Researcher: The binder covers a mostly helical surface of nicotinamide-nucleotide amidase from Bacillota, formed by the target's first helix and its C-terminal region, where hydrophobic and charged side chains mingle.

The target sequence is: MDESIAGTLVQLLLQRNMTLSTCESCTGGLLASKLTEVPGVSAVYAGGFVTYTAETKHKFAGVSNKLLTEVGTVAKKTAKQMAQGTADRAGTDCALSITGNAGPDPSEDKPVGLVYIGCTIDDKTVAKKFLFTGDRQAIREQAANAAMELLLDRLLDKETKRLSQKDKTEIEMEELPDAAASSLEKWL

The starting 67-residue minibinder is: MPLEEIIKLIKNPDDQLTLKILEFFFKFQFKKAKSEKLSEKEAEKIRKRPFEKLKKYLSLVIKEEKQ

A model of the two together, with the target as the first chain:
């Protein structure tokens, strides 16, 4: 297994036969670059948009002009529409979007380091707010990594739900009566 | 028995792989929380979520394999 977050995400997408697309603003292609460093990523990664302006967010990803007028480019709802719109246009099961302020100066009356990350899985889209630290490069790196973490986190939740539904019974976590439970608790 | 050894005993290869990914994600979040120089209380909150996922998934897999 690749020991990176990107390699691990790709491995899970491969295992589940799921596809991914990206829509980046402040990261300018860095998320796509990190994904494409993984050998074999073309089996799951369809491609991405770099929607660096409000106009291209609308033209490429279908973000509504009304929304952009009301809340701007750095907003939770904007990240959600970027992700869902990209998944729709690329025809992928998943999409990640990133919009925010990498600095060095504030914009839209919003602080440097404010980033929203959208994540679509099977037409269910969430978005998450982050306030990253450091210079422009550090903020861009943190945002790209956090996007992959968000998708991986959500995909792993789906794996647990799938297994629970297959069993059709509720499982109590305190019912780990063997060596497995002991091994896990050493980490706490 | 170390967790790595328990994972090797899982018969279903899809479940084994998912457990390896969960273990990776938990360890990744654990290391990230330490490097961000948060208080131990704050760091514990960040690490708890992936730990609970790993624990829940492992318990379900172990139950399934005992069948």
């Amino acid at each position: 297994m690749d020991e990176s977050i990107a390699g691990t995400l790709v491995q899970l997408l491969l295992q589940r036969n799921m596809t991914l697309s990206t829509c980046e603003s402040c990261t300018g292609g860095l998320l796509a670059s990190k994904l494409t460093e993984v050998p074999g990523v073309s089996a799951v990664y369809a491609g991405g948009f770099v929607t660096y302006t409000a106009e291209t967010k609308h033209k490429f990803a279908g973000v509504s002009n009304k929304l952009l007028t009301e809340v701007g480019t750095v907003a939770k709802k904007t990240a959600k529409q970027m992700a869902q719109g990209t998944a729709d246009r690329a025809g992928t099961d998943c999409a990640l979007s990133i919009t925010g302020n990498a600095g060095p100066d504030p914009s839209e009356d919003k602080p440097v380091g404010l980033v929203y990350i959208g994540c679509t899985i099977d037409d269910k889209t969430v978005a998450k707010k982050f306030l990253f630290t450091g210079d422009r490069q550090a903020i861009r790196e943190q945002a790209a990594n956090a996007a992959m973490e968000l998708l991986l986190d959500r995909l792993l939740d789906k794996e647990t739900k799938r297994l629970s539904q297959k069993d059709k019974t509720e499982i109590e976590m305190e019912e780990l009566p063997d060596a497995a439970a002991s091994s896990l608790e050493k980490w706490l | 028995m170390p967790l790595e050894e328990i994972i090797k005993l899982i018969k279903n290869p899809d479940d084994q792989l998912t457990l390896k990914i969960l273990e990776f994600f938990f360890k990744f979040q654990f290391k990230k929380a330490k490097s961000e120089k948060l208080s131990e209380k704050e760091a514990e909150k960040i690490r708890k979520r992936p730990f609970e996922k790993l624990k829940k998934y492992l318990s379900l897999v172990i139950k399934e394999e005992k069948q």

Modeller: The structures and binding effects are all model predictions, so experiments might show something different. Each trial is compared with the parent, the best design so far.

Researcher: L3N/L22I changes the binder's first and second helices, where L3 touches target L184 and L22 touches target L156. Does the binder hold on any differently?

Modeller: Yes, it is predicted to lose much of its hold. Binder I22 still meets target L156, while N3 hydrogen-bonds to target S183. Trading hydrophobic packing for a polar contact may be costly, but neither substitution is tested alone.

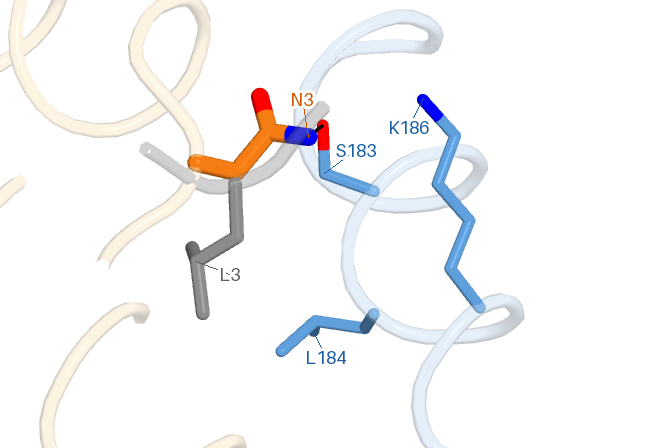
L3N beside target S183, L184 and K186, with the old side chain gray, the new one orange and target residues blue. Here and below, any dashes link polar atoms that lie close in one sampled model; the text goes by what most predictions agree on, which may be fewer bonds.

Researcher: Binder Y57, in the third helix, lies against target E159, T160 and L163. Does Y57Q bind more tightly or more loosely?

Modeller: Far more loosely, by prediction. The variant has no reliable placement on the target. Glutamine probably cannot replace the broad surface that the ring lays across this helix.

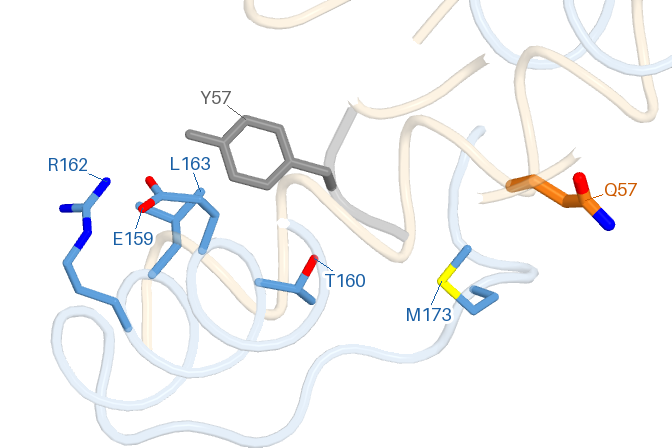
Y57Q laid onto the parent's pose, near target E159, T160, R162 and L163.

Researcher: Binder L17, in the second helix, touches target Q11 and Q15. What does L17F do to binding strength?

Modeller: Predicted strength increases, and this becomes the parent. F17 keeps both contacts and adds target L12, which binder I21 gives up. Binder T18 also gains a hydrogen bond to target R16. The larger ring plausibly covers the target's first helix more fully.

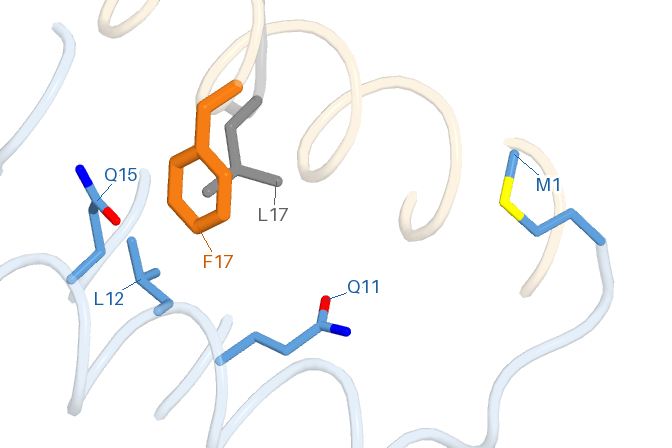
L17F with target M1, Q11, L12 and Q15.

Researcher: Binder K53, in the third helix, forms salt bridges with target D153 and D157 and touches L156. What is the consequence of K53Y?

Modeller: Greatly reduced binding in the model, with no dependable bound arrangement. Neutral tyrosine cannot balance two neighbouring carboxylates as lysine does, which likely explains the loss.

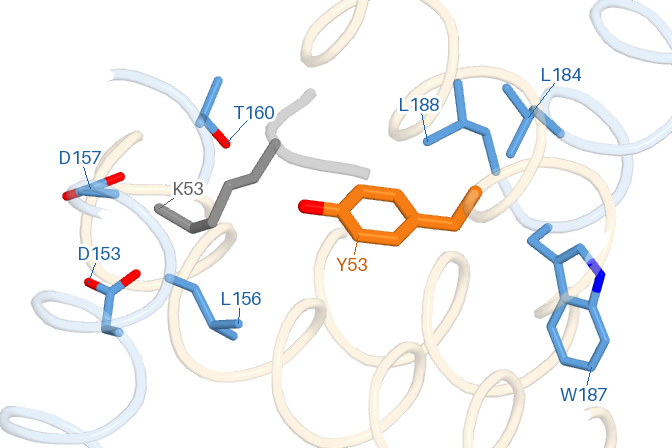
K53Y laid onto the parent's pose, near target D153, L156 and D157.

Researcher: Further along that helix, binder S59 rests on target L176. If we swap in S59A, does the hold change?

Modeller: Not really; the predicted hold is about the same, so the parent stays. A59 has no consistent target contact, and binder K63 leaves target I171. Both contacts seem to contribute little.

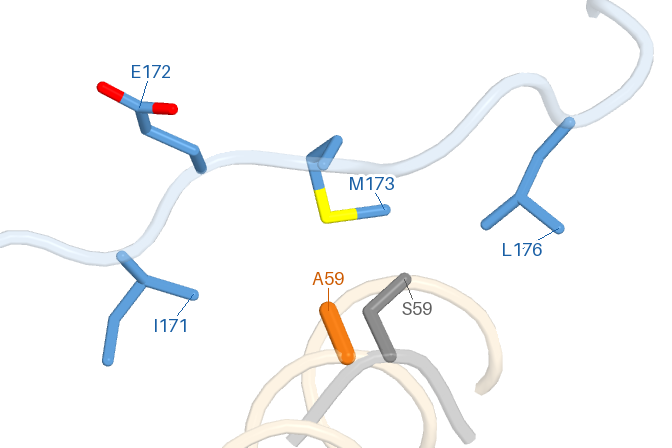
S59A with target I171, M173 and L176.

Researcher: Binder F17 covers target Q11, L12 and Q15. Is F17K tighter or looser than the parent?

Modeller: Looser, the model predicts. K17 only grazes target Q15, and binder T18 switches its hydrogen bond from target R16 to Q15. A flexible, charged chain is probably a poor replacement for the ring's packing surface.

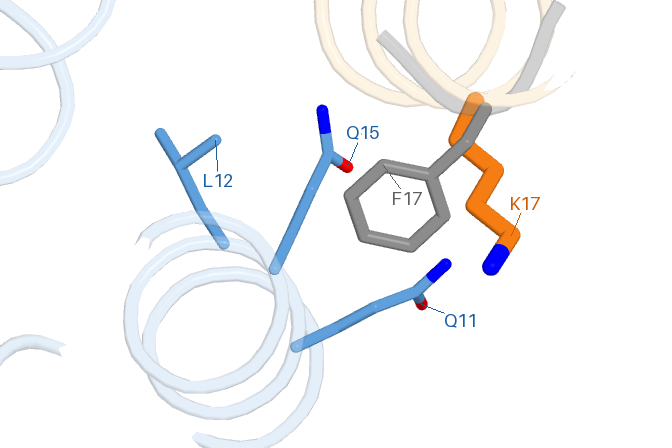
F17K with target Q11, L12 and Q15.

Researcher: Binder K27, in the second helix, leans on target W187. How does K27R affect binding strength?

Modeller: Computed strength is essentially unaffected, and the parent keeps lysine. R27 meets the same tryptophan, presumably because either long, positive side chain can lie against an aromatic ring.

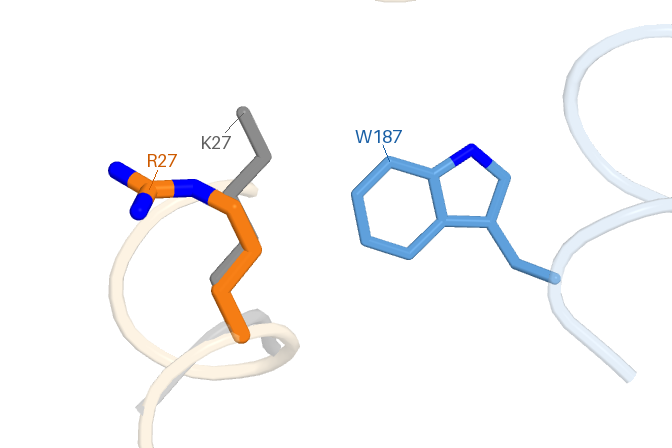
K27R with target W187.

Researcher: Binder F51, in the third helix, contacts target L184, E185 and L188. Summarise the effect of F51Y.

Modeller: Predicted binding is about unaltered, so F51 stays. Y51 loses target E185 but keeps both leucines. The ring likely does the useful work, and the added hydroxyl brings no evident benefit.

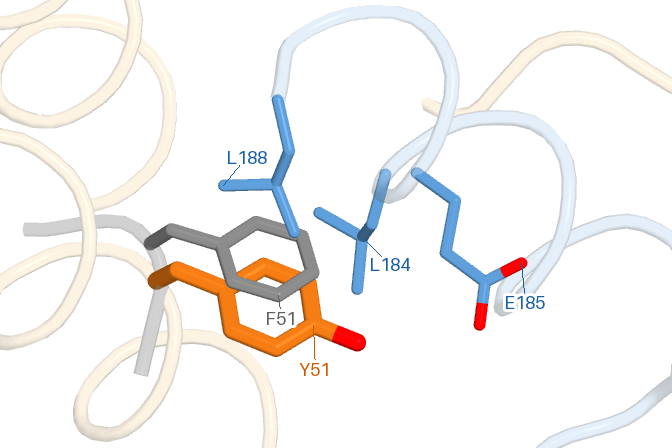
F51Y with target L184, E185 and L188.

Researcher: In the second helix, binder I21 touches target T8 and L156, while F25 touches target I5, E149, L152, D153 and L156. Does I21L/F25M alter the hold?

Modeller: Yes, the predicted hold is far weaker, and no trustworthy pose emerges. Both original residues span two target helices, so their shapes may matter as much as their hydrophobicity. The loss cannot be assigned to either substitution alone.

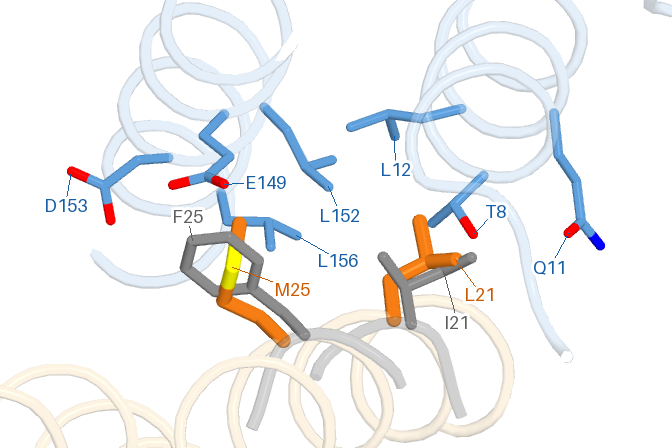
I21L/F25M with target T8, L12, E149, L152, D153 and L156.

Researcher: Binder T18, in the same helix, hydrogen-bonds to target R16 and sits against E159. Does T18S tighten or loosen binding?

Modeller: It loosens predicted binding greatly, leaving the binder's position uncertain. Serine retains the hydroxyl but lacks threonine's methyl group, which suggests that nonpolar bulk matters here.

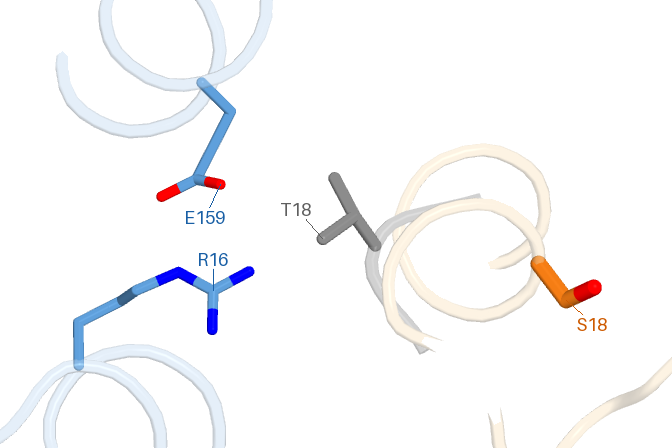
T18S laid onto the parent's pose, near target R16 and E159.

Researcher: Binder M1, in a loop at the chain's start, brushes target A179 and S183. Binder L60, in the third helix, nestles against target L163, S164 and I171. What is the impact of M1F/L60K?

Modeller: Predicted binding strength decreases sharply, and the model cannot place the binder reliably. Putting lysine's charge against a largely hydrophobic patch is a plausible cause, though M1F may contribute.

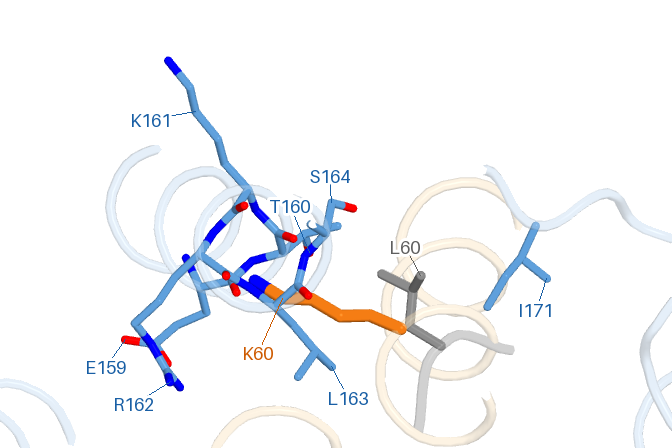
L60K laid onto the parent's pose, near target L163, S164 and I171.

Researcher: Near the third helix's end, binder E64 forms a salt bridge with target K166. What follows from E64V?

Modeller: Roughly unchanged binding in the prediction, so it is not carried forward. V64 only skims target L163 and D167. The salt bridge appears dispensable, perhaps because water competes well for charges at an interface's edge.

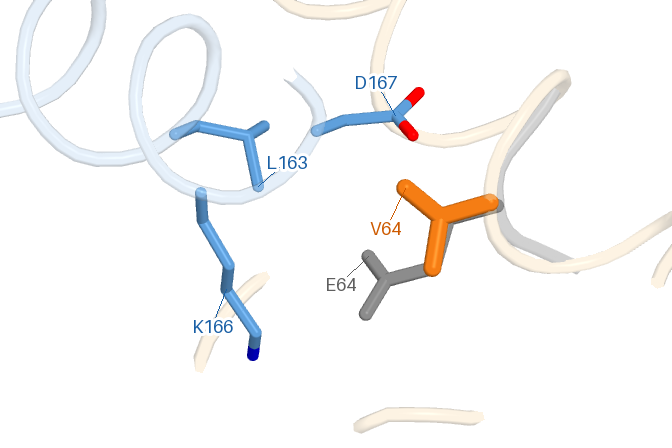
E64V with target L163, K166 and D167.

Researcher: F17D replaces the binder's ring over target Q11, L12 and Q15 with aspartate. Does it hold on differently?

Modeller: Yes, it is expected to hold far less well. D17 touches only target Q15, and target R16 loses both its salt bridge with binder D14 and its hydrogen bond with binder T18. A short, charged side chain seems to sacrifice packing and unsettle its polar neighbours too.

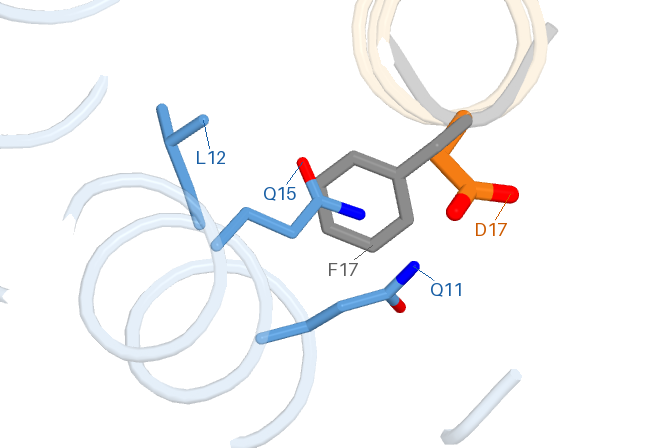
F17D with target Q11, L12 and Q15.

Researcher: T18I/E64I replaces binder T18, which meets target R16 and E159, and binder E64, which pairs with target K166. Is binding tighter or looser?

Modeller: Tighter, as modelled, and both substitutions enter the parent. The hydrogen bond and salt bridge disappear, but I18 still rests on target E159, and I64 lies against target L163 and D167. Binder F17 gains target M1, and binder I21 regains target L12. Added nonpolar packing may explain the gain, consistent with serine's poor showing at position 18, but neither isoleucine is tested alone.

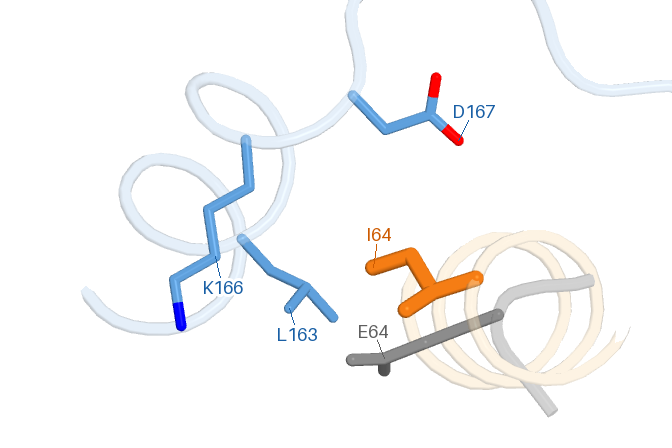
E64I with target L163, K166 and D167.

Researcher: Binder F24, in the second helix, contacts target E3, S4, I5 and T8. What does F24S do to binding strength?

Modeller: Computed strength increases, making this the parent. S24 touches only target T8, but binder F25 picks up target I5, and binder F28 picks up target N145. Removing the ring may let its neighbours settle better, so a residue with many contacts is not necessarily a helpful one.

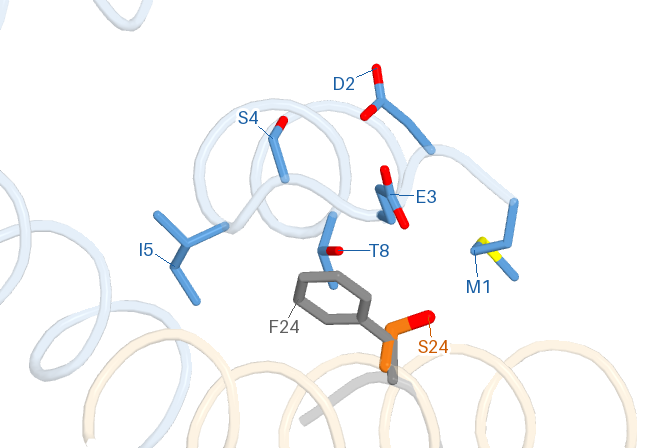
F24S with target E3, S4, I5 and T8.

Researcher: Binder F30, also in the second helix, now touches target L188. Summarise the consequence of F30Y.

Modeller: Reduced binding is predicted. Y30 meets target W187 instead, while binder S24, F25 and F28 lose target T8, I5 and N145, respectively. Accommodating the hydroxyl may shift how the whole helix sits.

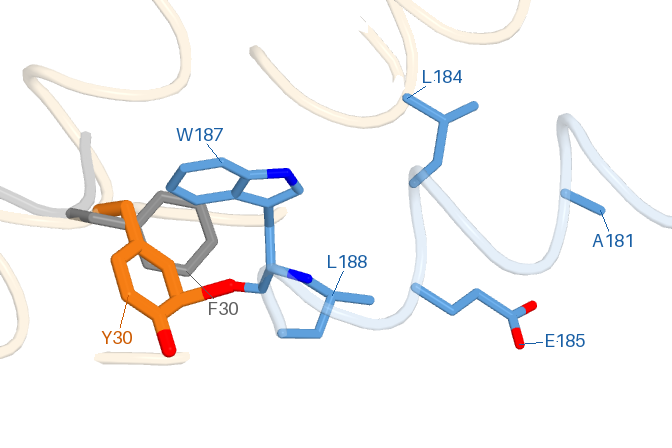
F30Y with target L184, W187 and L188.

Researcher: Binder F28 lies against target I5, N145 and E149, and F30 against target L188. Does F28R/F30Y change the hold?

Modeller: Yes, it loses hold in the model. R28 keeps only target I5. Y30 stays on target L188, yet binder S24 and F25 again lose target T8 and I5, a possible common cause. Since F30Y alone is also unfavorable, the effect of F28R remains unclear.

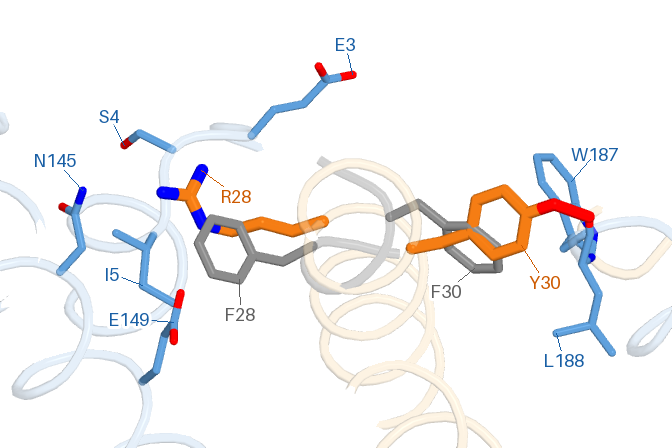
F28R/F30Y with target I5, N145, E149, W187 and L188.

Researcher: Which design is best overall?

Modeller: The one carrying L17F/T18I/F24S/E64I. It is predicted to bind far better than the start, and its interface is modelled with confidence.

Its sequence is: MPLEEIIKLIKNPDDQFILKILESFFKFQFKKAKSEKLSEKEAEKIRKRPFEKLKKYLSLVIKIEKQ

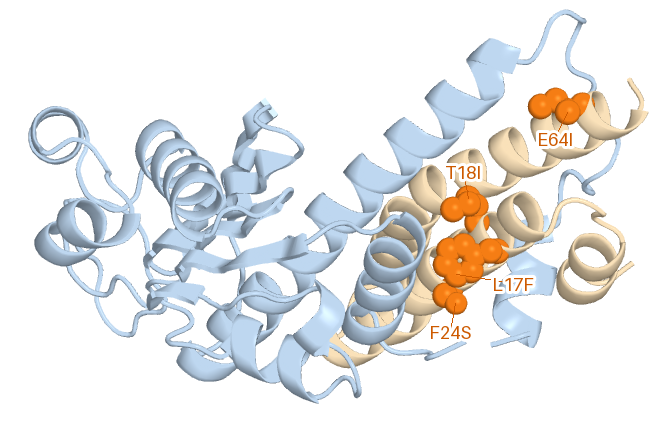
The final complex, with the target pale blue, the binder pale orange and the L17F/T18I/F24S/E64I side chains as orange spheres.

Researcher: What does this target want from a binder?

Modeller: The predictions favor well-fitted nonpolar packing along the binder's second helix: an aromatic ring at 17 over target Q11, L12 and Q15, a branched side chain at 18, and a small one at 24. They favor keeping binder I21 and F25 together across the two target helices, and phenylalanine at 30.

On the third helix, they favor a positive charge at 53 facing target D153 and D157, tyrosine at 57, and probably hydrophobic residues at 60 and 64 near target L163, though that support comes from paired substitutions. Binder positions 27, 51 and 59 tolerate the conservative changes tried.

They argue against charge at binder position 17, shrinking 18 to serine, adding a hydroxyl at 30, and giving up the charge at 53 or the ring at 57. Polar replacements at 3 and 60 are also suspect, although neither is tested alone.